A helical protein surface that mixes exposed nonpolar side chains with charged ones poses two problems at once: a binder has to cover the greasy parts while placing compatible polar groups beside the charges. The target here was a DUF1932 domain-containing protein from Micrococcales, and the binder was an 88-residue helical minibinder. Every structure and outcome below reflects how a predictive model saw the interface, and none was measured at the bench.

Target sequence: MKSLAAVVVEAVTAGRAAGCEDWVRDQIAGQLSGDVAAKIERYESGSRKHAVRRGHEMESVVEHLGALGVPSEMSEASVRFLGRLAEEERAAEQPRRA

Starting binder: SKVEEEIDKVMKEADEVLDKMAEEAKKHGSSLSSEAEEEKDEAKEAVKKEAEEVKNENDPEDVKESLQTELFAAILHLAHNLRKIISQ

The two are predicted to dock like this:
Amino acid sequence: MKSLAAVVVEAVTAGRAAGCEDWVRDQIAGQLSGDVAAKIERYESGSRKHAVRRGHEMESVVEHLGALGVPSEMSEASVRFLGRLAEEERAAEQPRRA
Amino acid sequence: SKVEEEIDKVMKEADEVLDKMAEEAKKHGSSLSSEAEEEKDEAKEAVKKEAEEVKNENDPEDVKESLQTELFAAILHLAHNLRKIISQ
């Protein structure tokens, strides 16, 4: 829960710096409501399926946060995590006993 | 289709939020209007390009999340460029 809170705070801080705090808060509220169980499944499956692309998207977010002077610690961690997840998925899809 | 519905919703949201950012920037001086509009149009184009790239996907939720991430990046990029324009 505290790591989730850290991600939320970084995103809100970014939104405030960009002048779009309300938009960011609304997106987060939307993500944390509704069919949360389905969203949890989607976070895991989507991250594994799209780890390379999402890693590159997060690299872009890190760059833009830096330009705004907003610390990007959680986004940087996401880049590293998605990079590792991409390697795990690549290894898992390797035909070993074919 | 559900994918087209999600794209339409996010594109409408993008227009609203990006237009609002440009209008706020213009309050700092009418001489900034041309530059603010150009940066806003560039940000909208980035979201439109992502929408074209994902419109043939079959997963509406994945399309929505990709577009929301692109819109967030576009917002950050526009905010940076508008700050540069205002600080000049």

The starting design, which served as the initial running best, met the target mainly through its third helix. Each candidate made its replacements in the running best of the moment.

The first candidate was L71M, at a third-helix leucine that lay against the target's Trp23. It was level with the running best by the score and was not kept. Methionine still rested on the indole, suggesting that another nonpolar chain of similar size could do the same job.

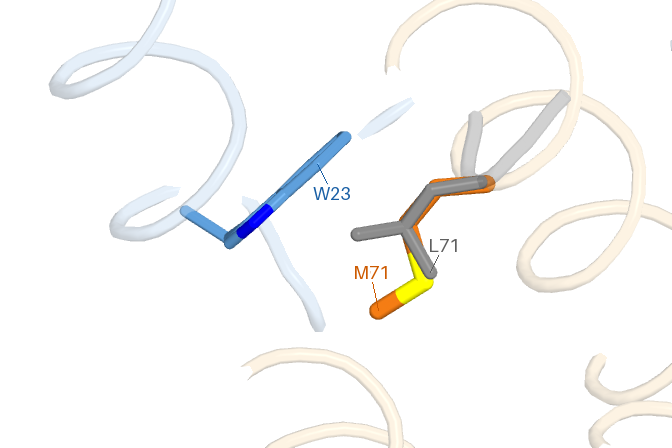
L71M beside the target's Trp23, with the old side chain in gray, the new one in orange and target residues in blue. These views use one predicted model apiece and draw its polar contacts as dashes; the discussion ignores those that don't recur across predictions.

D41E+H77K paired a second-helix aspartate that had no lasting hold on the target with a third-helix histidine touching the target's His64. The score was essentially unchanged, and the pair was dropped. Lys77 kept the histidine contact, Glu41 engaged nothing, and a new salt bridge from the binder's Glu57 to the target's Arg53 brought no evident benefit.

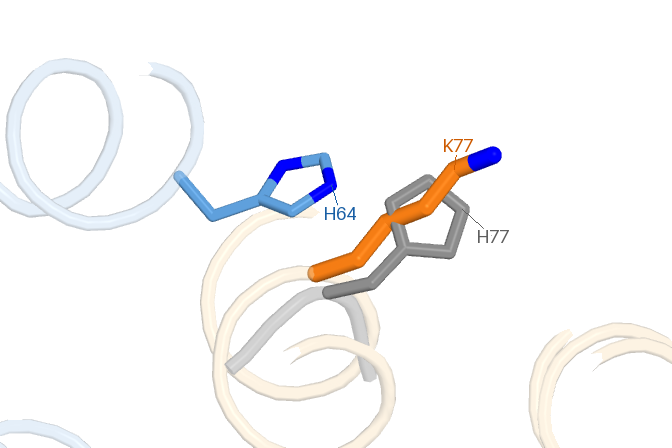
H77K next to the target's His64.

L76S replaced a third-helix leucine nestled among the target's Ala14, His64, Leu65 and Leu68. This candidate was far inferior by the score. The model could no longer place the binder reliably, probably because a small hydroxyl side chain was poorly suited to that largely nonpolar hollow.

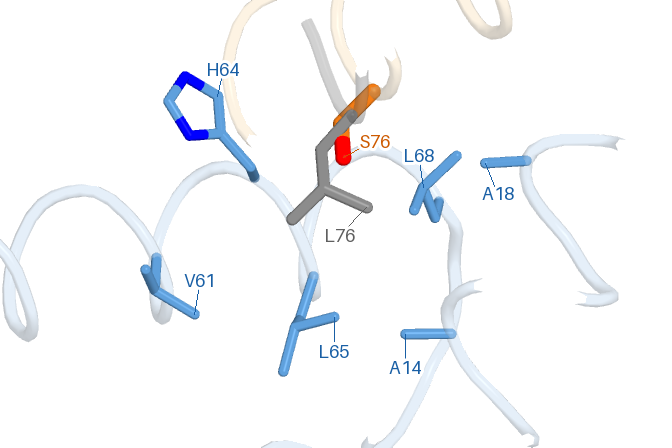
L76S among the target's Ala14, Ala18, Val61, His64, Leu65 and Leu68.

One helical turn away, F72H altered the ring that contacted the target's Ala14, Trp23, Val24 and Val61. By the score it was greatly inferior, and no trustworthy complex emerged. Histidine is also aromatic, but its polar nitrogens would likely have lacked partners in such greasy surroundings.

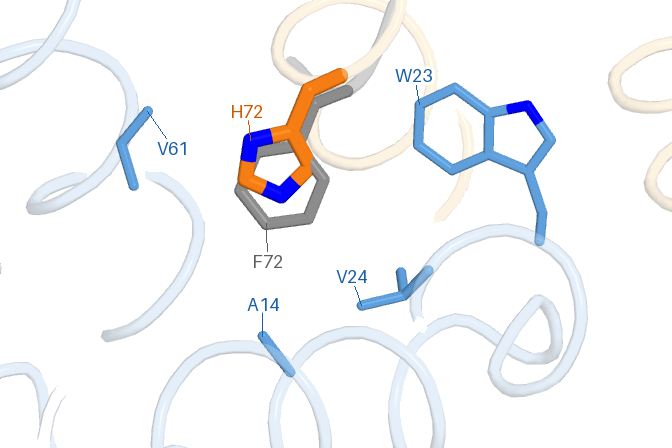
F72H with the target's Ala14, Trp23, Val24 and Val61.

H28K+A36I changed residues in the first and second helices, neither regularly in touch with the target. The candidate scored on a par with the running best and was set aside. Both new side chains stayed off the interface, and the binder's Arg83 lost its hydrogen bond to the backbone of target Ala17 at no apparent cost.

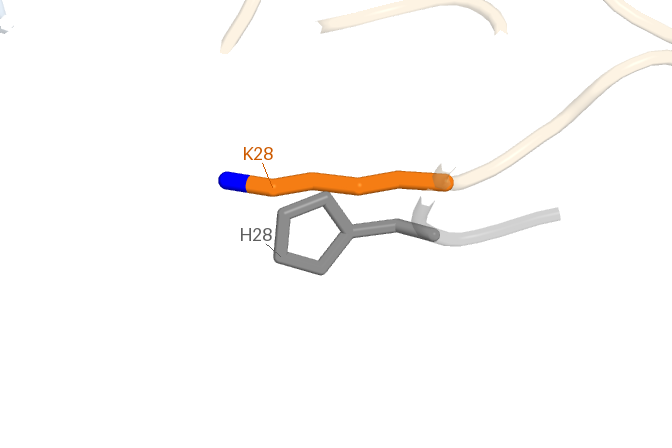
H28K, with no target residue near enough to be drawn.

V54L+H77K combined a second-helix valine that made no consistent target contact with the histidine beside the target's His64. It was superior by the score and became the running best. Lys77 retained that contact, Leu54 made none, and the binder's Glu13 lost its hydrogen bonds to target Trp23 and Gln27, so the contacts did not explain the gain. Because H77K had appeared in a neutral pair, a contribution from Leu54 seemed plausible, but neither replacement was tested alone.

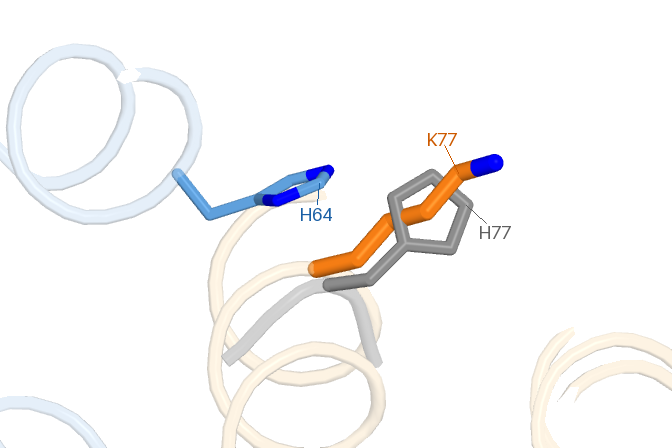
H77K, from the V54L+H77K candidate, against the target's His64.

L76G removed the side chain that sat among the target's Ala14, His64, Leu65 and Leu68. The result was inferior by the score. Glycine only grazed His64 and Leu68, and the binder's Ala79 and Arg83 lost contacts with that same target leucine, although binder Leu54 now reached target Arg53. An unfilled hollow and glycine's weak helix preference were both likely costs.

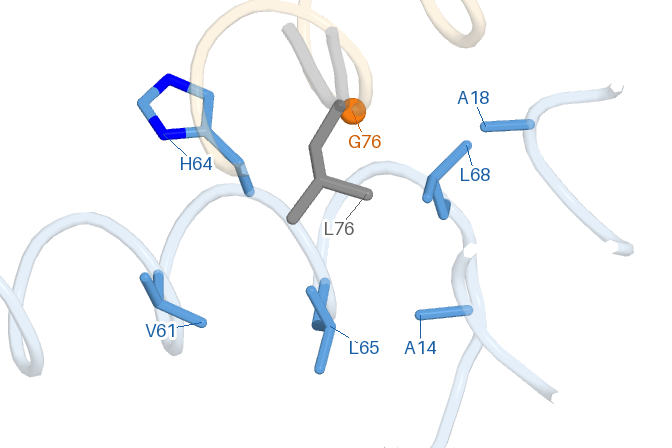
L76G facing the target's Ala14, Ala18, Val61, His64, Leu65 and Leu68.

Near the end of the third helix, R83V replaced an arginine that lay against the target's Leu68 and hydrogen-bonded to its backbone. The score marked it as inferior. Valine made no persistent contact, presumably lacking both the reach and the donor groups to engage a backbone carbonyl.

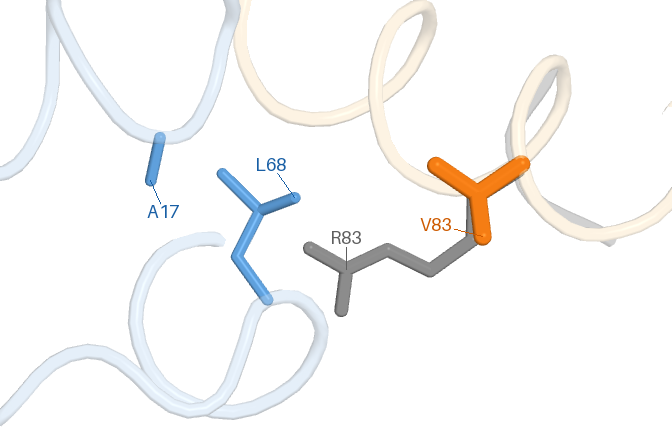
R83V near the target's Ala17 and Leu68.

S66T+K77P changed a third-helix serine hydrogen-bonded to the target's Arg53 and Glu57, along with the lysine on target His64. It proved far inferior by the score, with no dependable binding geometry. Proline could have disrupted the main binding helix, though the threonine's share of the loss could not be separated.

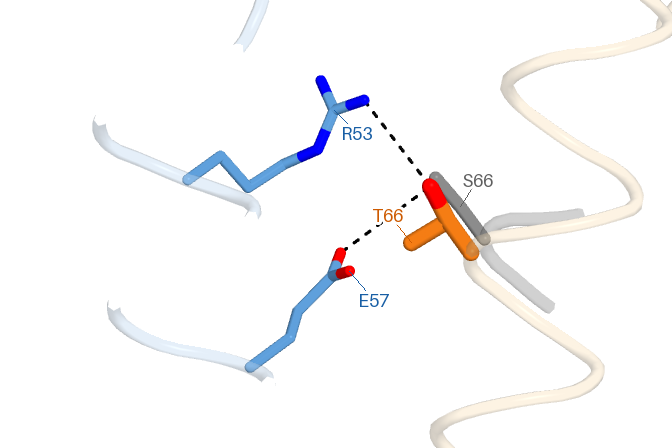
S66T beside the target's Arg53 and Glu57.

L76F put an aromatic ring where leucine met the target's Ala14, His64, Leu65 and Leu68. By the score, it was markedly inferior. The ring kept those neighbors and added Ala18, but the binder's Phe72 shifted from target Ala14 and Val61 toward Gln27, and binder Met21 left target Cys20. The extra bulk seemed to unseat the surrounding interface.

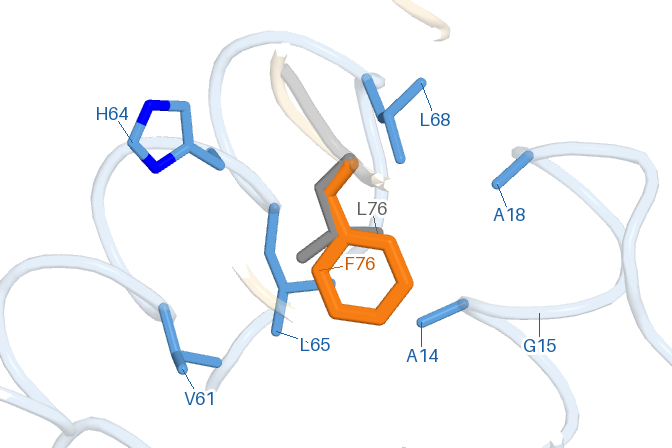
L76F amid the target's Ala14, Gly15, Ala18, Val61, His64, Leu65 and Leu68.

I75Y+K77F replaced a third-helix isoleucine touching the target's Cys20 and Trp23, and the lysine touching target His64. The pair came out far inferior by the score. Both rings retained the old partners and the binder's Glu13 regained target Trp23, but binder Val17, Met21 and Ala79 lost target Trp23, Cys20 and Leu68, respectively. Crowding was a plausible cause, though neither ring could be blamed individually.

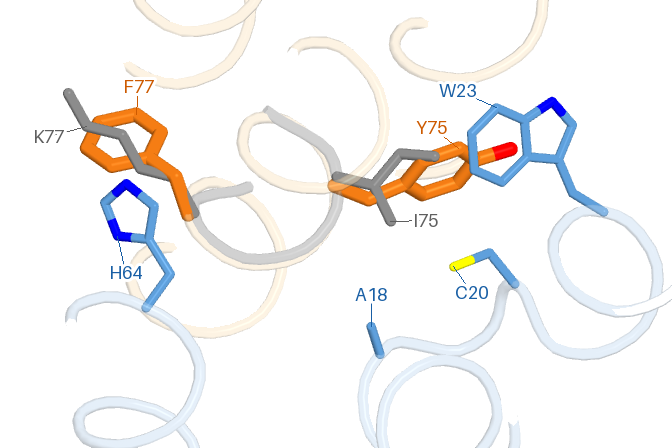
I75Y+K77F with the target's Ala18, Cys20, Trp23 and His64.

L71K introduced a charge at the leucine resting on the target's Trp23. This was greatly inferior by the score, and the binder's placement became uncertain. Since methionine had been tolerated, the likely trouble was the cost of partly burying an amino group at a nonpolar contact.

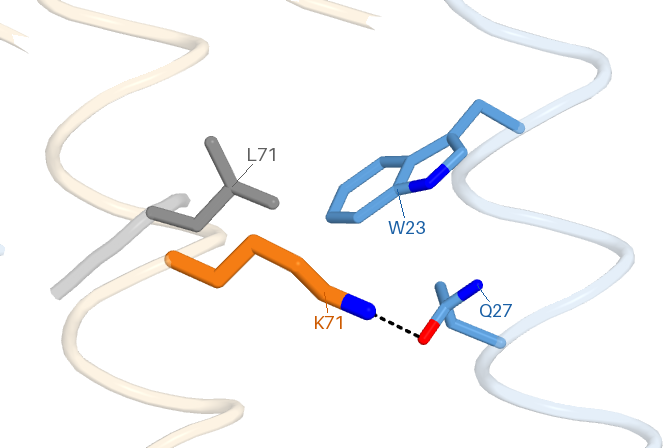
L71K near the target's Trp23 and Gln27.

In the first helix, E13T shortened a glutamate that by then only brushed the target's Trp23 and Gln27. The score hardly moved, and the running best stood. Threonine settled against Trp23, suggesting that this peripheral position could accept different kinds of contact.

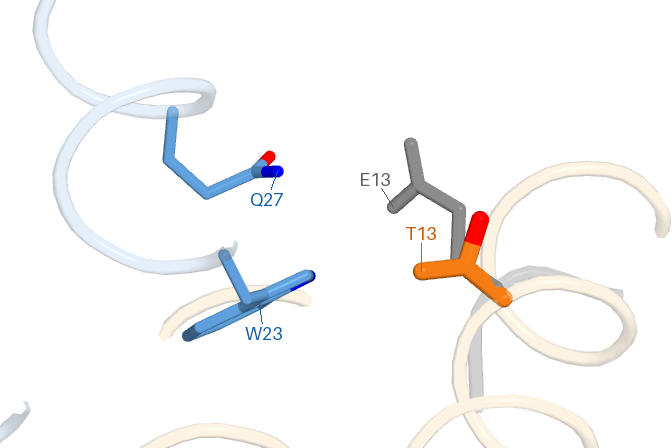
E13T beside the target's Trp23 and Gln27.

G29A added a methyl group to a loop glycine with no stable target partner. It was comparable by the score and was not adopted. Alanine likewise stayed clear of the target, and a lost contact between binder Ala79 and target Leu68 had little effect.

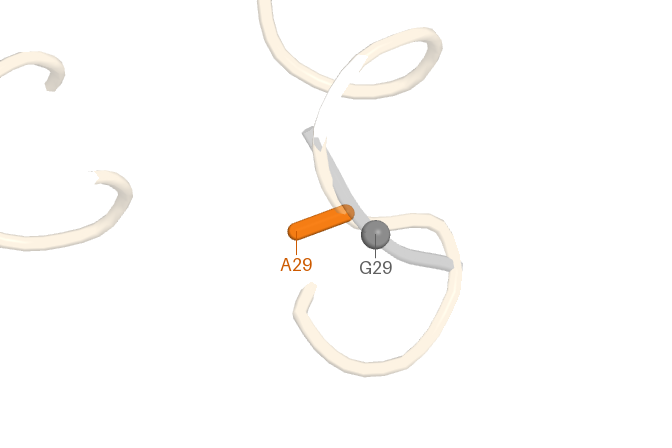
G29A, with no target residue close enough to be shown.

L76A trimmed the leucine surrounded by the target's Ala14, His64, Leu65 and Leu68. The candidate was inferior by the score. Alanine reached only His64 and Leu68, and new contacts from binder Phe72 to target Leu65 and from binder Glu13 to target Trp23 did not compensate. Like glycine, it probably underfilled the hollow, yet both fared less badly than polar serine or bulky phenylalanine.

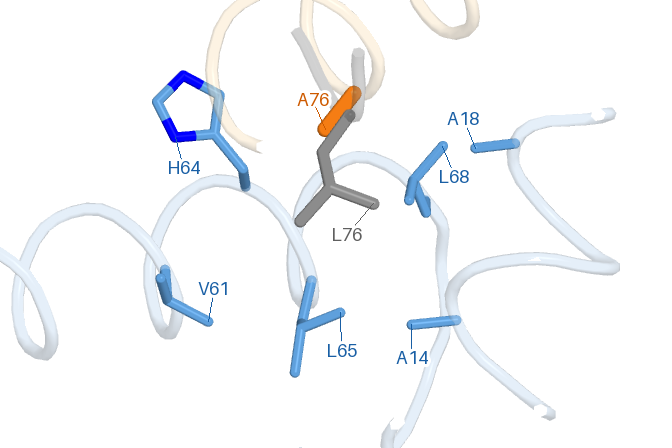
L76A opposite the target's Ala14, Ala18, Val61, His64, Leu65 and Leu68.

At the start of the third helix, E61V replaced a glutamate lying against the target's Arg42. The score did not distinguish it from the running best, which stayed. Valine preserved the contact, implying that the charge mattered little there, and the binder's Glu13 recovered its hydrogen bonds to target Trp23 and Gln27 without a net gain.

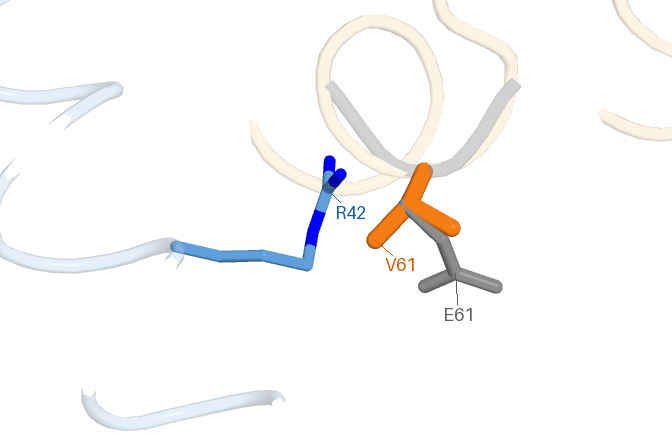
E61V against the target's Arg42.

E50Q changed a second-helix glutamate that sat close to the target's Glu57. It was superior by the score and was carried forward as the running best. Glutamine made only glancing contact with Glu57, so the benefit probably came from removing repulsion between neighboring negative charges.

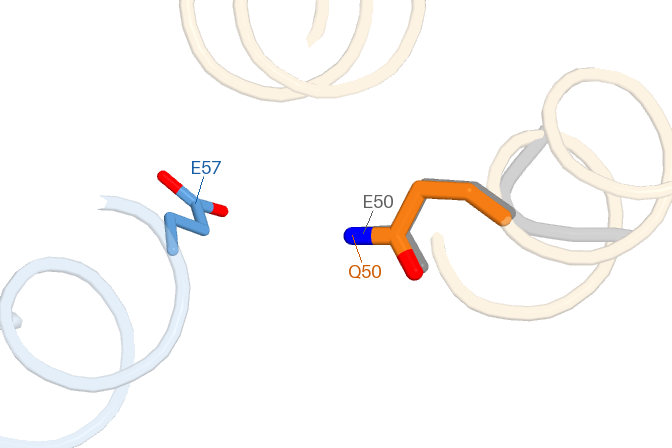
E50Q near the target's Glu57.

L76Q+A79G altered the leucine contacting the target's Ala14, His64 and Leu65, plus a third-helix alanine touching target Ala18 and Leu68. The score placed it as far inferior, and the model found no convincing arrangement. A buried amide and a helix-loosening glycine could each have contributed.

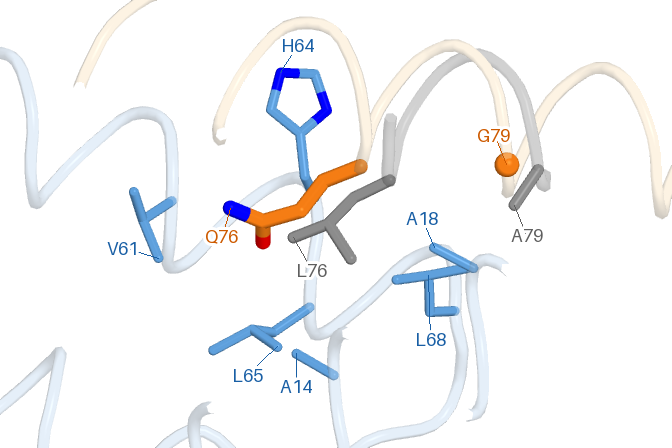
L76Q+A79G with the target's Ala14, Ala18, Val61, His64, Leu65 and Leu68.

E70M replaced a third-helix glutamate that had no sustained contact with the target. Superior by the score, it became the running best. Methionine lay along the target's Glu57, the binder's Gln50 now hydrogen-bonded to that residue, and binder Ala73 met target Ser60. Exchanging another nearby acid for a flexible nonpolar chain likely let the surfaces close together.

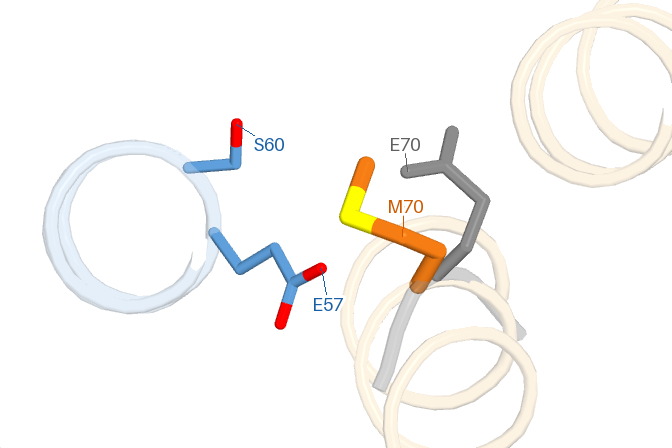
E70M beside the target's Glu57 and Ser60.

The best design overall carried E50Q+V54L+E70M+H77K. It was far superior to the start by the score, and its interface was predicted with confidence.

Final binder: SKVEEEIDKVMKEADEVLDKMAEEAKKHGSSLSSEAEEEKDEAKEAVKKQAEELKNENDPEDVKESLQTMLFAAILKLAHNLRKIISQ

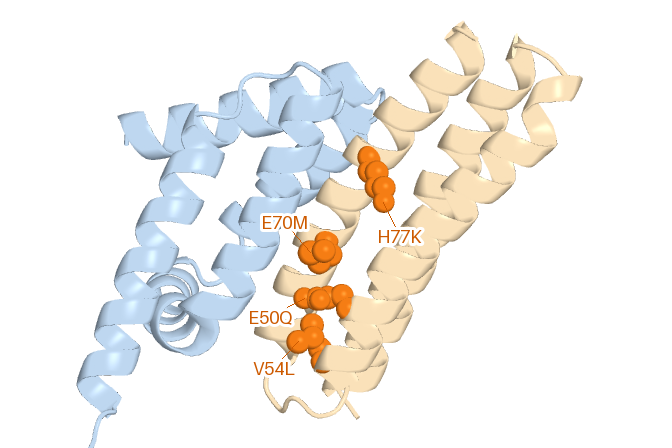
The whole final complex, with the target in pale blue, the binder in pale orange and side chains that differ from the start as orange spheres.

For this target, the predictions favored a continuous third helix with a closely fitted nonpolar face. On the binder, that meant phenylalanine at 72 against the target's Ala14, Trp23, Val24 and Val61, leucine at 76 in the hollow by target Leu65 and Leu68, and leucine or methionine at 71 over target Trp23. Binder Ile75 and Ala79 completed that face, while a long hydrogen-bond donor, Arg83, was favored for reaching the target's backbone. Around the target's Glu57, the predictions preferred uncharged partners, with glutamine at binder position 50 and methionine at 70. Binder acids instead paired with target arginines: Asp59 with Arg42, Asp62 with Arg53 and Arg54, and Glu65 with Arg54. Leu54 and Lys77 helped as a pair for unclear reasons, and binder positions 13 and 61 tolerated the changes tried. The predictions disfavored polar or charged groups at 71, 72 and 76, anything smaller or bulkier than leucine at 76, and negative charge facing the target's Glu57. With less certainty, since they came in pairs, they also argued against proline or glycine within the binding helix and added aromatic bulk at 75 and 77.